Interviewer: What surface of the target does the binder cover?

Designer: Mostly one helix of a bacterial carbonic anhydrase, where a hydrophobic patch lies among glutamates and lysines. All structures and effects on binding here are computed predictions, not measurements.

Interviewer: The target sequence is: MNKHNCQNIVFHCIDFRLINETNDFIKNNYGECDIVSVAGSSKEIADGNNYLLKQIEISHNLHHSVKVILIHHSDCGAYKASYQFNNSKEEKDKQVEDMLKTELIIKEKFPDMTVEKVWAELEEDNVIFSKI

The starting 93-residue minibinder is: NVSAEELIEAIEKYNIKDLFVQVAHKNMIEYGGEGLGSKEFLKELVSILSKFKKFEERVKKEGDENSPESKAERQALKDELFAFYLKVYKSIN

Here is the predicted structure of the unmutated complex.
Amino acid sequence: MNKHNCQNIVFHCIDFRLINETNDFIKNNYGECDIVSVAGSSKEIADGNNYLLKQIEISHNLHHSVKVILIHHSDCGAYKASYQFNNSKEEKDKQVEDMLKTELIIKEKFPDMTVEKVWAELEEDNVIFSKI
Amino acid sequence: NVSAEELIEAIEKYNIKDLFVQVAHKNMIEYGGEGLGSKEFLKELVSILSKFKKFEERVKKEGDENSPESKAERQALKDELFAFYLKVYKSIN
């Protein structure tokens, strides 16, 4: 039916530990999506990376996406390489701050799009996804 | 200064609506109705939007939108809005 249309573009981290669970979460909640897998997910957009914003533009203009999904996860190597955290709460707080900043950047450049923010908590035997 | 329509448009543009709904819901559960927190957050948002409106009016009148001083002022206003957004988010999480 809409073979060149998808509603969503998703950003998530390259972290191999979560890839199967992340793909299942995306499929179950959003269906077919454009996917951007990049270290730290939206971290680079929050840091001012225009190339990643271009991916949203392409998805919006060519596939007619209307929603951006930001998925960040606990124990992220990209965040730990960039920042010193005293505990996991400080890391999550920084990642949430970056998702909120990215949301505002996206809304300013693409006012017709909405943004959803998702936290993936990596546990010993499971990954727990929650909306922010 | 800021009309009801301008306020509604800003709330949608900056995706603030969902956060205010969550604050109102938390206030209903904890305080038995539309709480003091929602009113104070709206007052702060109106204050920030009034600053944006005054800035945009001055820039339009003077035609200096791209001056270093105007770019810095716009960035400071964006930073203030982001700090507000983060404050509201933290108040419910």

The first step is Y85Q. The binder's Y85, on helix 4, touches target L100 and L104 and hydrogen-bonds to E103. Would this make the binder better?

Designer: Probably not; it looks unchanged from the parent sequence, the best design so far, which only an improvement replaces. Q85 keeps just the L104 contact, and binder Y89 loses target L100, so those lost interactions seem dispensable here.

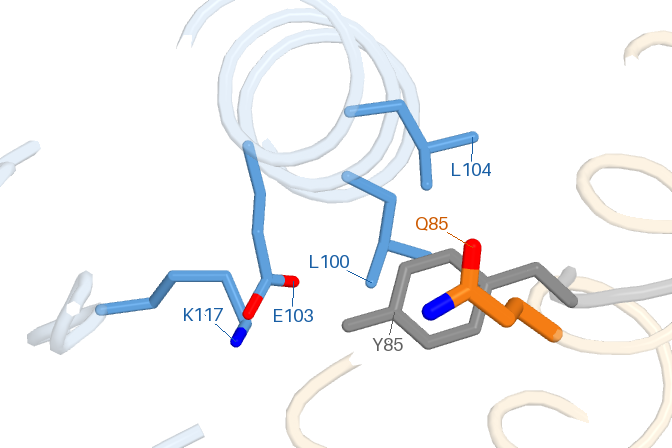
Y85Q, with the old side chain gray, the new one orange, and target L100, E103 and L104 blue. Each close-up shows one of several predicted models, with close polar atoms joined by dashes; only those that persist from model to model count as bonds in the text.

Interviewer: Binder K13 grazes target K107, K78 forms a salt bridge with E108, and Y89 covers V96, L100 and I132. Does K13R/K78A/Y89H improve recognition of the target?

Designer: No, predicted recognition worsens, with no reliable placement. Removing the salt bridge or shrinking the ring could be responsible, but neither is isolated.

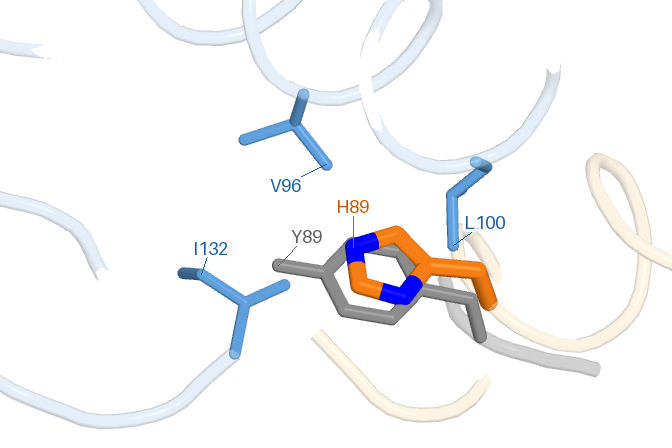
Y89H beside target V96, L100 and I132.

Interviewer: N15, in a binder loop, hydrogen-bonds to target E103 and touches K107. If we introduce N15F, should we expect improvement?

Designer: No, expect no meaningful change. Phenylalanine cannot make that hydrogen bond, suggesting it matters little, though the variant's pose is uncertain.

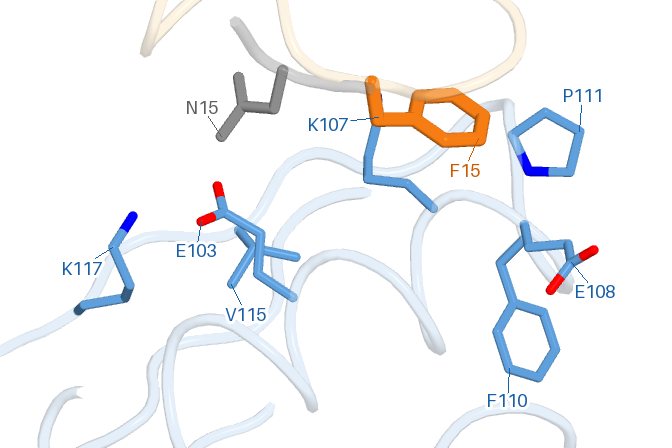
N15F laid onto the parent's pose, near target E103 and K107.

Interviewer: K78R/Y85S/Y89H changes the binder's partner for target E108 and both tyrosines over L100. Would it make the binder better?

Designer: Probably not; it looks worse, and no convincing complex emerges. Smaller, more polar residues may cover the hydrophobic patch poorly, though the effects are entangled.

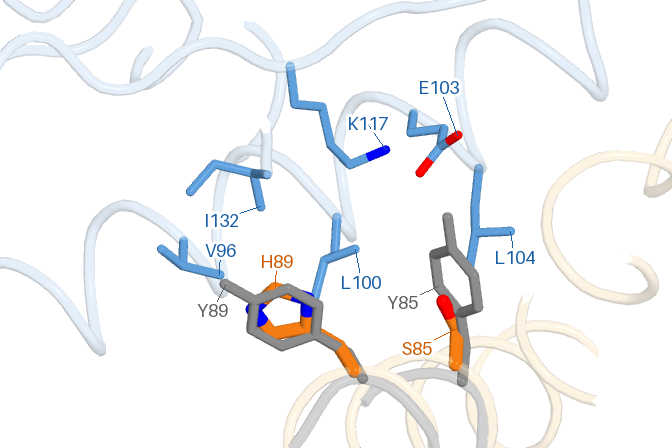
Y85S and Y89H with target V96, L100, E103 and L104.

Interviewer: Back at the binder asparagine touching target E103 and K107, does N15D improve recognition?

Designer: No, modelled recognition worsens, and the pose is unresolved. Since neutral phenylalanine is tolerated here, repulsion between aspartate and E103 is a plausible cause.

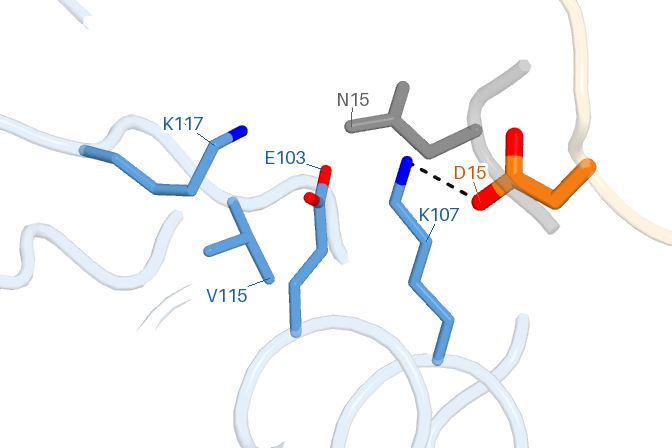
N15D near target E103 and K107.

Interviewer: Binder K13 brushes target K107, Y14 touches L104, and F82 nestles among E97, L100, K101 and L104. Should we expect K13V/Y14W/F82P to help?

Designer: No, expect a decline, with no dependable pose. Proline removes a central ring and may distort helix 4, although the other mutations could contribute.

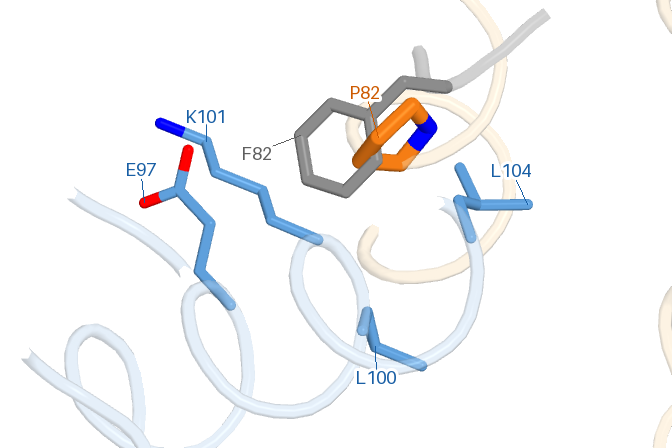
F82P facing target E97, L100, K101 and L104.

Interviewer: Y85L/L86D/Y89H replaces both binder tyrosines over target L100, plus L86, which rests against E97. Would that be better?

Designer: Probably not; it looks worse. The new contacts are uncertain, but aspartate could repel E97 while the other changes reduce coverage of the patch.

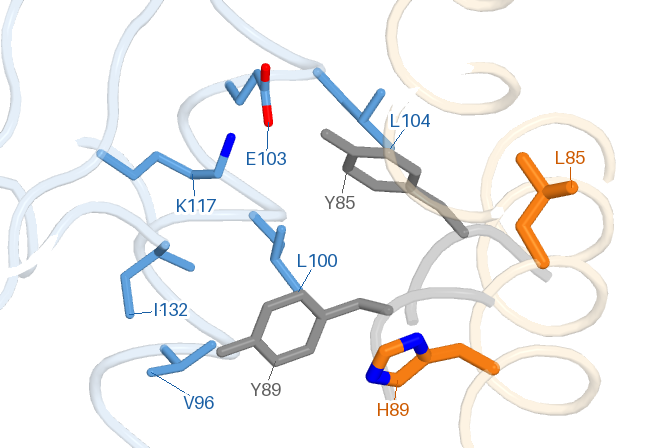
Y85L and Y89H laid onto the parent's pose, near target V96, L100 and L104.

Interviewer: L19, on binder helix 2, has no consistent target contact. Does L19R improve recognition?

Designer: Yes, predicted recognition improves greatly, and this becomes the parent sequence. The pose shifts: R19 lies against target E108, and binder F20 gains L104 and E108. Binder N15 and Y85 lose their hydrogen bonds to target E103, and binder D18 comes near the like-charged E108. Arginine probably suits this acidic spot and favors a pose that brings helix 2 onto the patch.

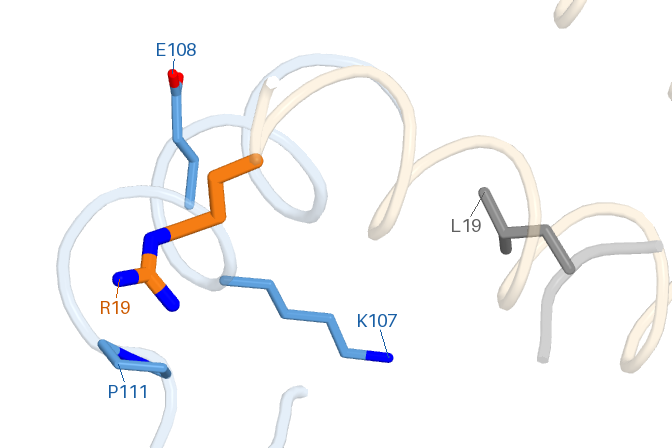
L19R, with the old binder laid onto the new pose, near target K107, E108 and P111.

Interviewer: Binder L86 still rests against target E97. If we introduce L86T, should we expect improvement?

Designer: No, expect a decline. T86 makes no lasting contact, perhaps because it is too short; threonine also favors helices less.

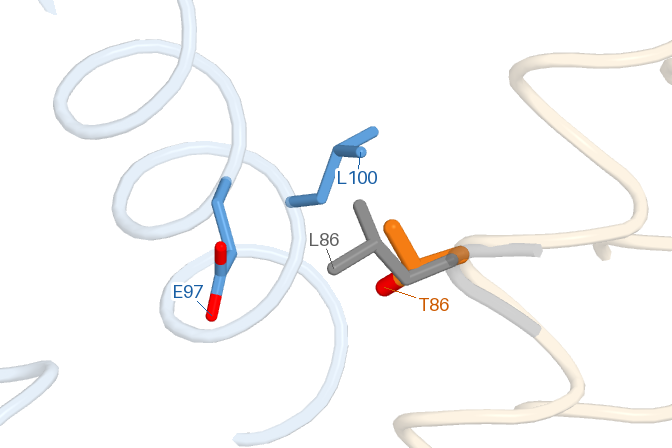
L86T near target E97 and L100.

Interviewer: F82Y adds a hydroxyl to the binder ring among target E97, L100, K101 and L104. Would it make the binder better?

Designer: Probably not; it looks far worse. Y82 hydrogen-bonds to the E97 backbone and keeps K101 and L104, but stops packing against E97 and L100, while binder Y31 reaches L100. Accommodating the hydroxyl may cost more in packing than the bond repays.

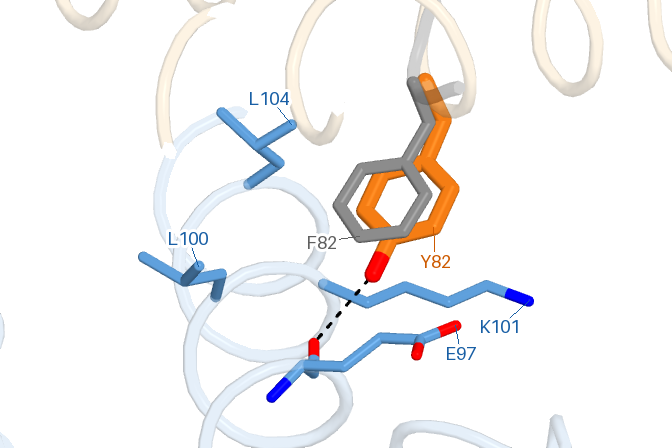
F82Y among target E97, L100, K101 and L104.

Interviewer: D64 sits in a binder loop without a regular target partner. Does D64T improve recognition?

Designer: No; predicted recognition is unaffected, presumably because T64 also stays off the interface.

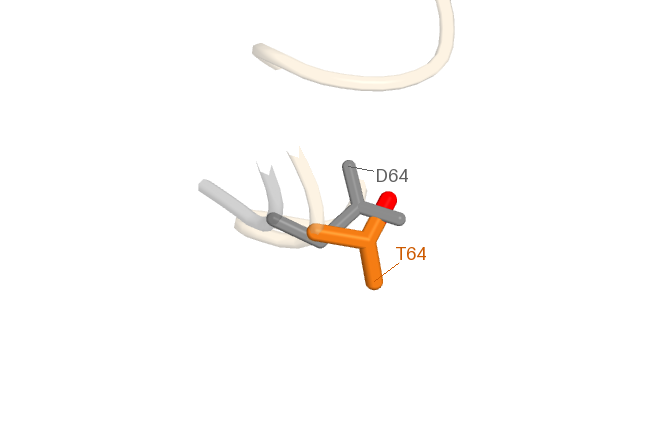
D64T, with no target residue close enough to draw.

Interviewer: G33R/P68E/F82Y combines that tyrosine substitution with changes at noncontacting binder positions in a loop and helix 4. Should we expect improvement?

Designer: No, expect a large decline. R33 and E68 find no stable partners, and Y82 makes the same trade of packing for a hydrogen bond. Given its effect alone, F82Y is the likely cause.

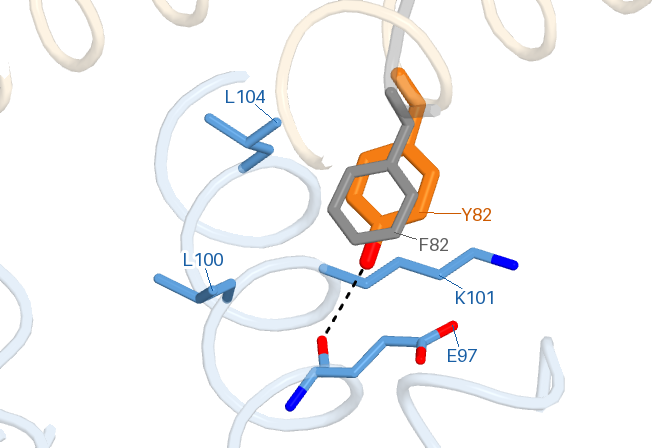
F82Y in the triple mutant, with target E97, L100, K101 and L104.

Interviewer: L7, on binder helix 1, makes no sustained target contact. Would L7I be better?

Designer: Probably not; it looks unchanged. I7 makes none either, consistent with a conservative swap outside the interface.

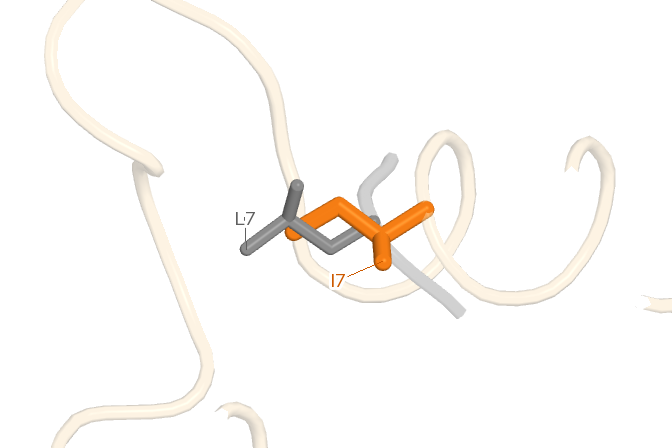
L7I, with no target residue in drawing range.

Interviewer: Binder K78 forms a salt bridge with target E108. Does K78R alone improve recognition?

Designer: No; computed recognition stays about the same. R78 keeps the bridge while binder R74 loses its own to E108, so either positive residue appears adequate at 78.

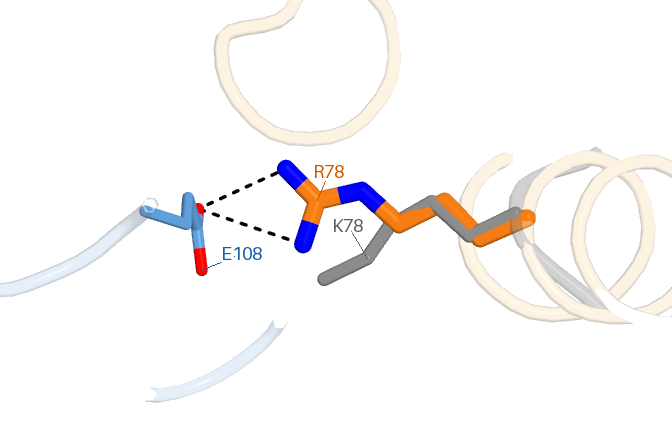
K78R beside target E108.

Interviewer: Binder R19 and R74 both engage target E108, and V23 touches L104 and K107. If we introduce R19L/V23F/R74N, should we expect improvement?

Designer: No, expect a steep decline, without a trustworthy pose. Reversing L19R probably hurts; losing R74's charge and crowding position 23 may add to it.

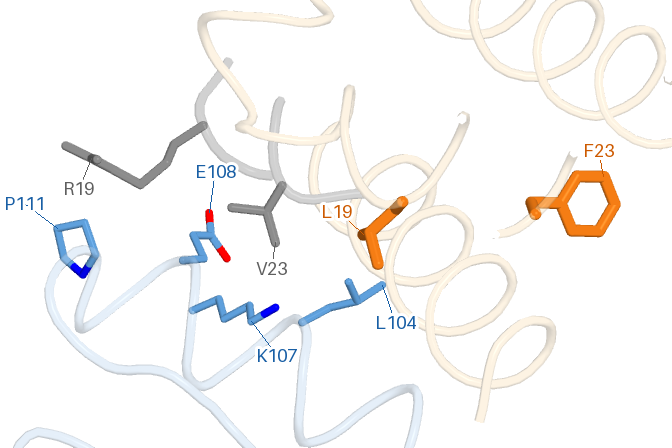
R19L and V23F laid onto the parent's pose, near target L104, K107 and E108.

Interviewer: Would L86F, at the binder leucine against target E97, make it better?

Designer: Probably not; it looks unchanged, although F86 touches both E97 and L100. Taken with threonine's result, this suggests a sizeable hydrophobic residue is useful and leucine suffices.

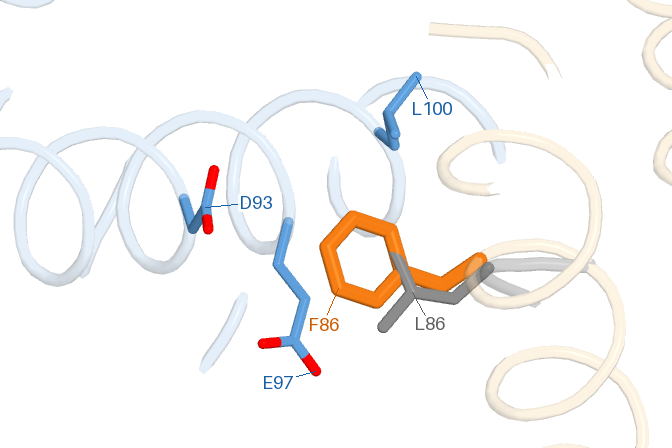
L86F near target D93, E97 and L100.

Interviewer: Binder H25 on helix 2, and K90 and I92 on helix 4, all lack persistent target contacts. Does H25L/K90R/I92V improve recognition?

Designer: Yes, predicted recognition improves, and all three join the parent sequence. R90 forms a salt bridge with target E97, while L25 and V92 stay unengaged. The bridge is a plausible explanation, but no variant separates it from indirect effects of the other two.

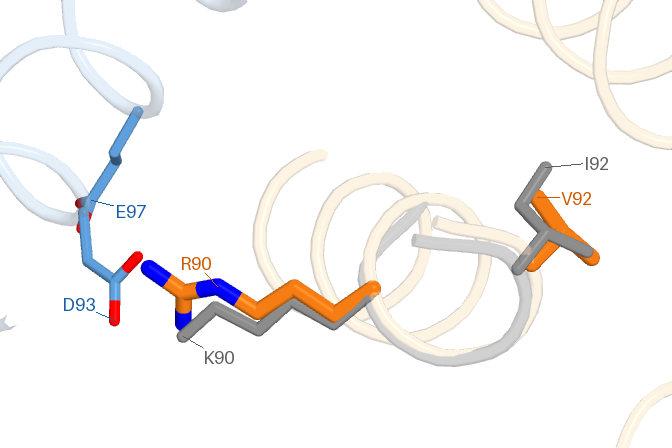
K90R and I92V with target D93 and E97.

Interviewer: Binder A4 and E9 on helix 1, and K26 on helix 2, have no regular target partners. Should we expect A4P/E9K/K26E to help?

Designer: No, expect no meaningful change, likely because the replacements also stay out of contact. Binder R19 loses a hydrogen bond that the parent makes to the target's E108 backbone, at no evident cost.

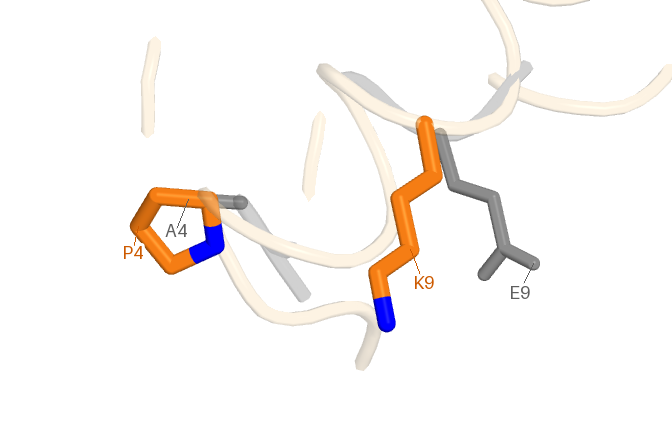
A4P and E9K, with no target residue near enough to show.

Interviewer: Which design is best overall?

Designer: The one carrying L19R/H25L/K90R/I92V, predicted to be far better than the start, with a confidently modelled interface.

Its sequence is: NVSAEELIEAIEKYNIKDRFVQVALKNMIEYGGEGLGSKEFLKELVSILSKFKKFEERVKKEGDENSPESKAERQALKDELFAFYLKVYRSVN

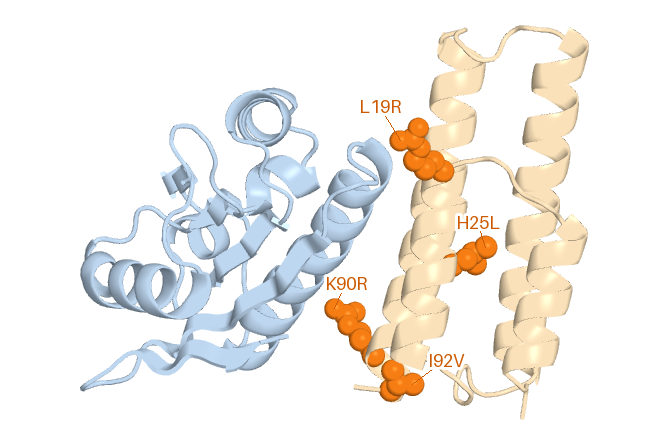
The final complex, with the target pale blue, the binder pale orange and the mutated side chains as orange spheres.

Interviewer: What does this target want from a binder?

Designer: The predictions favor hydrophobic cover over target V96, L100 and L104. Binder helix 4 supplies F82, Y85 and Y89, though 85 tolerates glutamine in the starting design, and leucine or phenylalanine at 86 rests against target E97. Helix 2 adds F20, V23 and A24 around target L104, with N27 hydrogen-bonding to K107.

They also favor positive residues at both acidic ends of the patch: binder R19, R74 and lysine or arginine at 78 around target E108, and probably R90 opposite E97. Of these, only R19 shows a benefit in isolation.

They disfavor tyrosine at binder position 82, threonine at 86 and, in the starting pose, aspartate at 15. Combinations that replace several interface residues at once also fare poorly.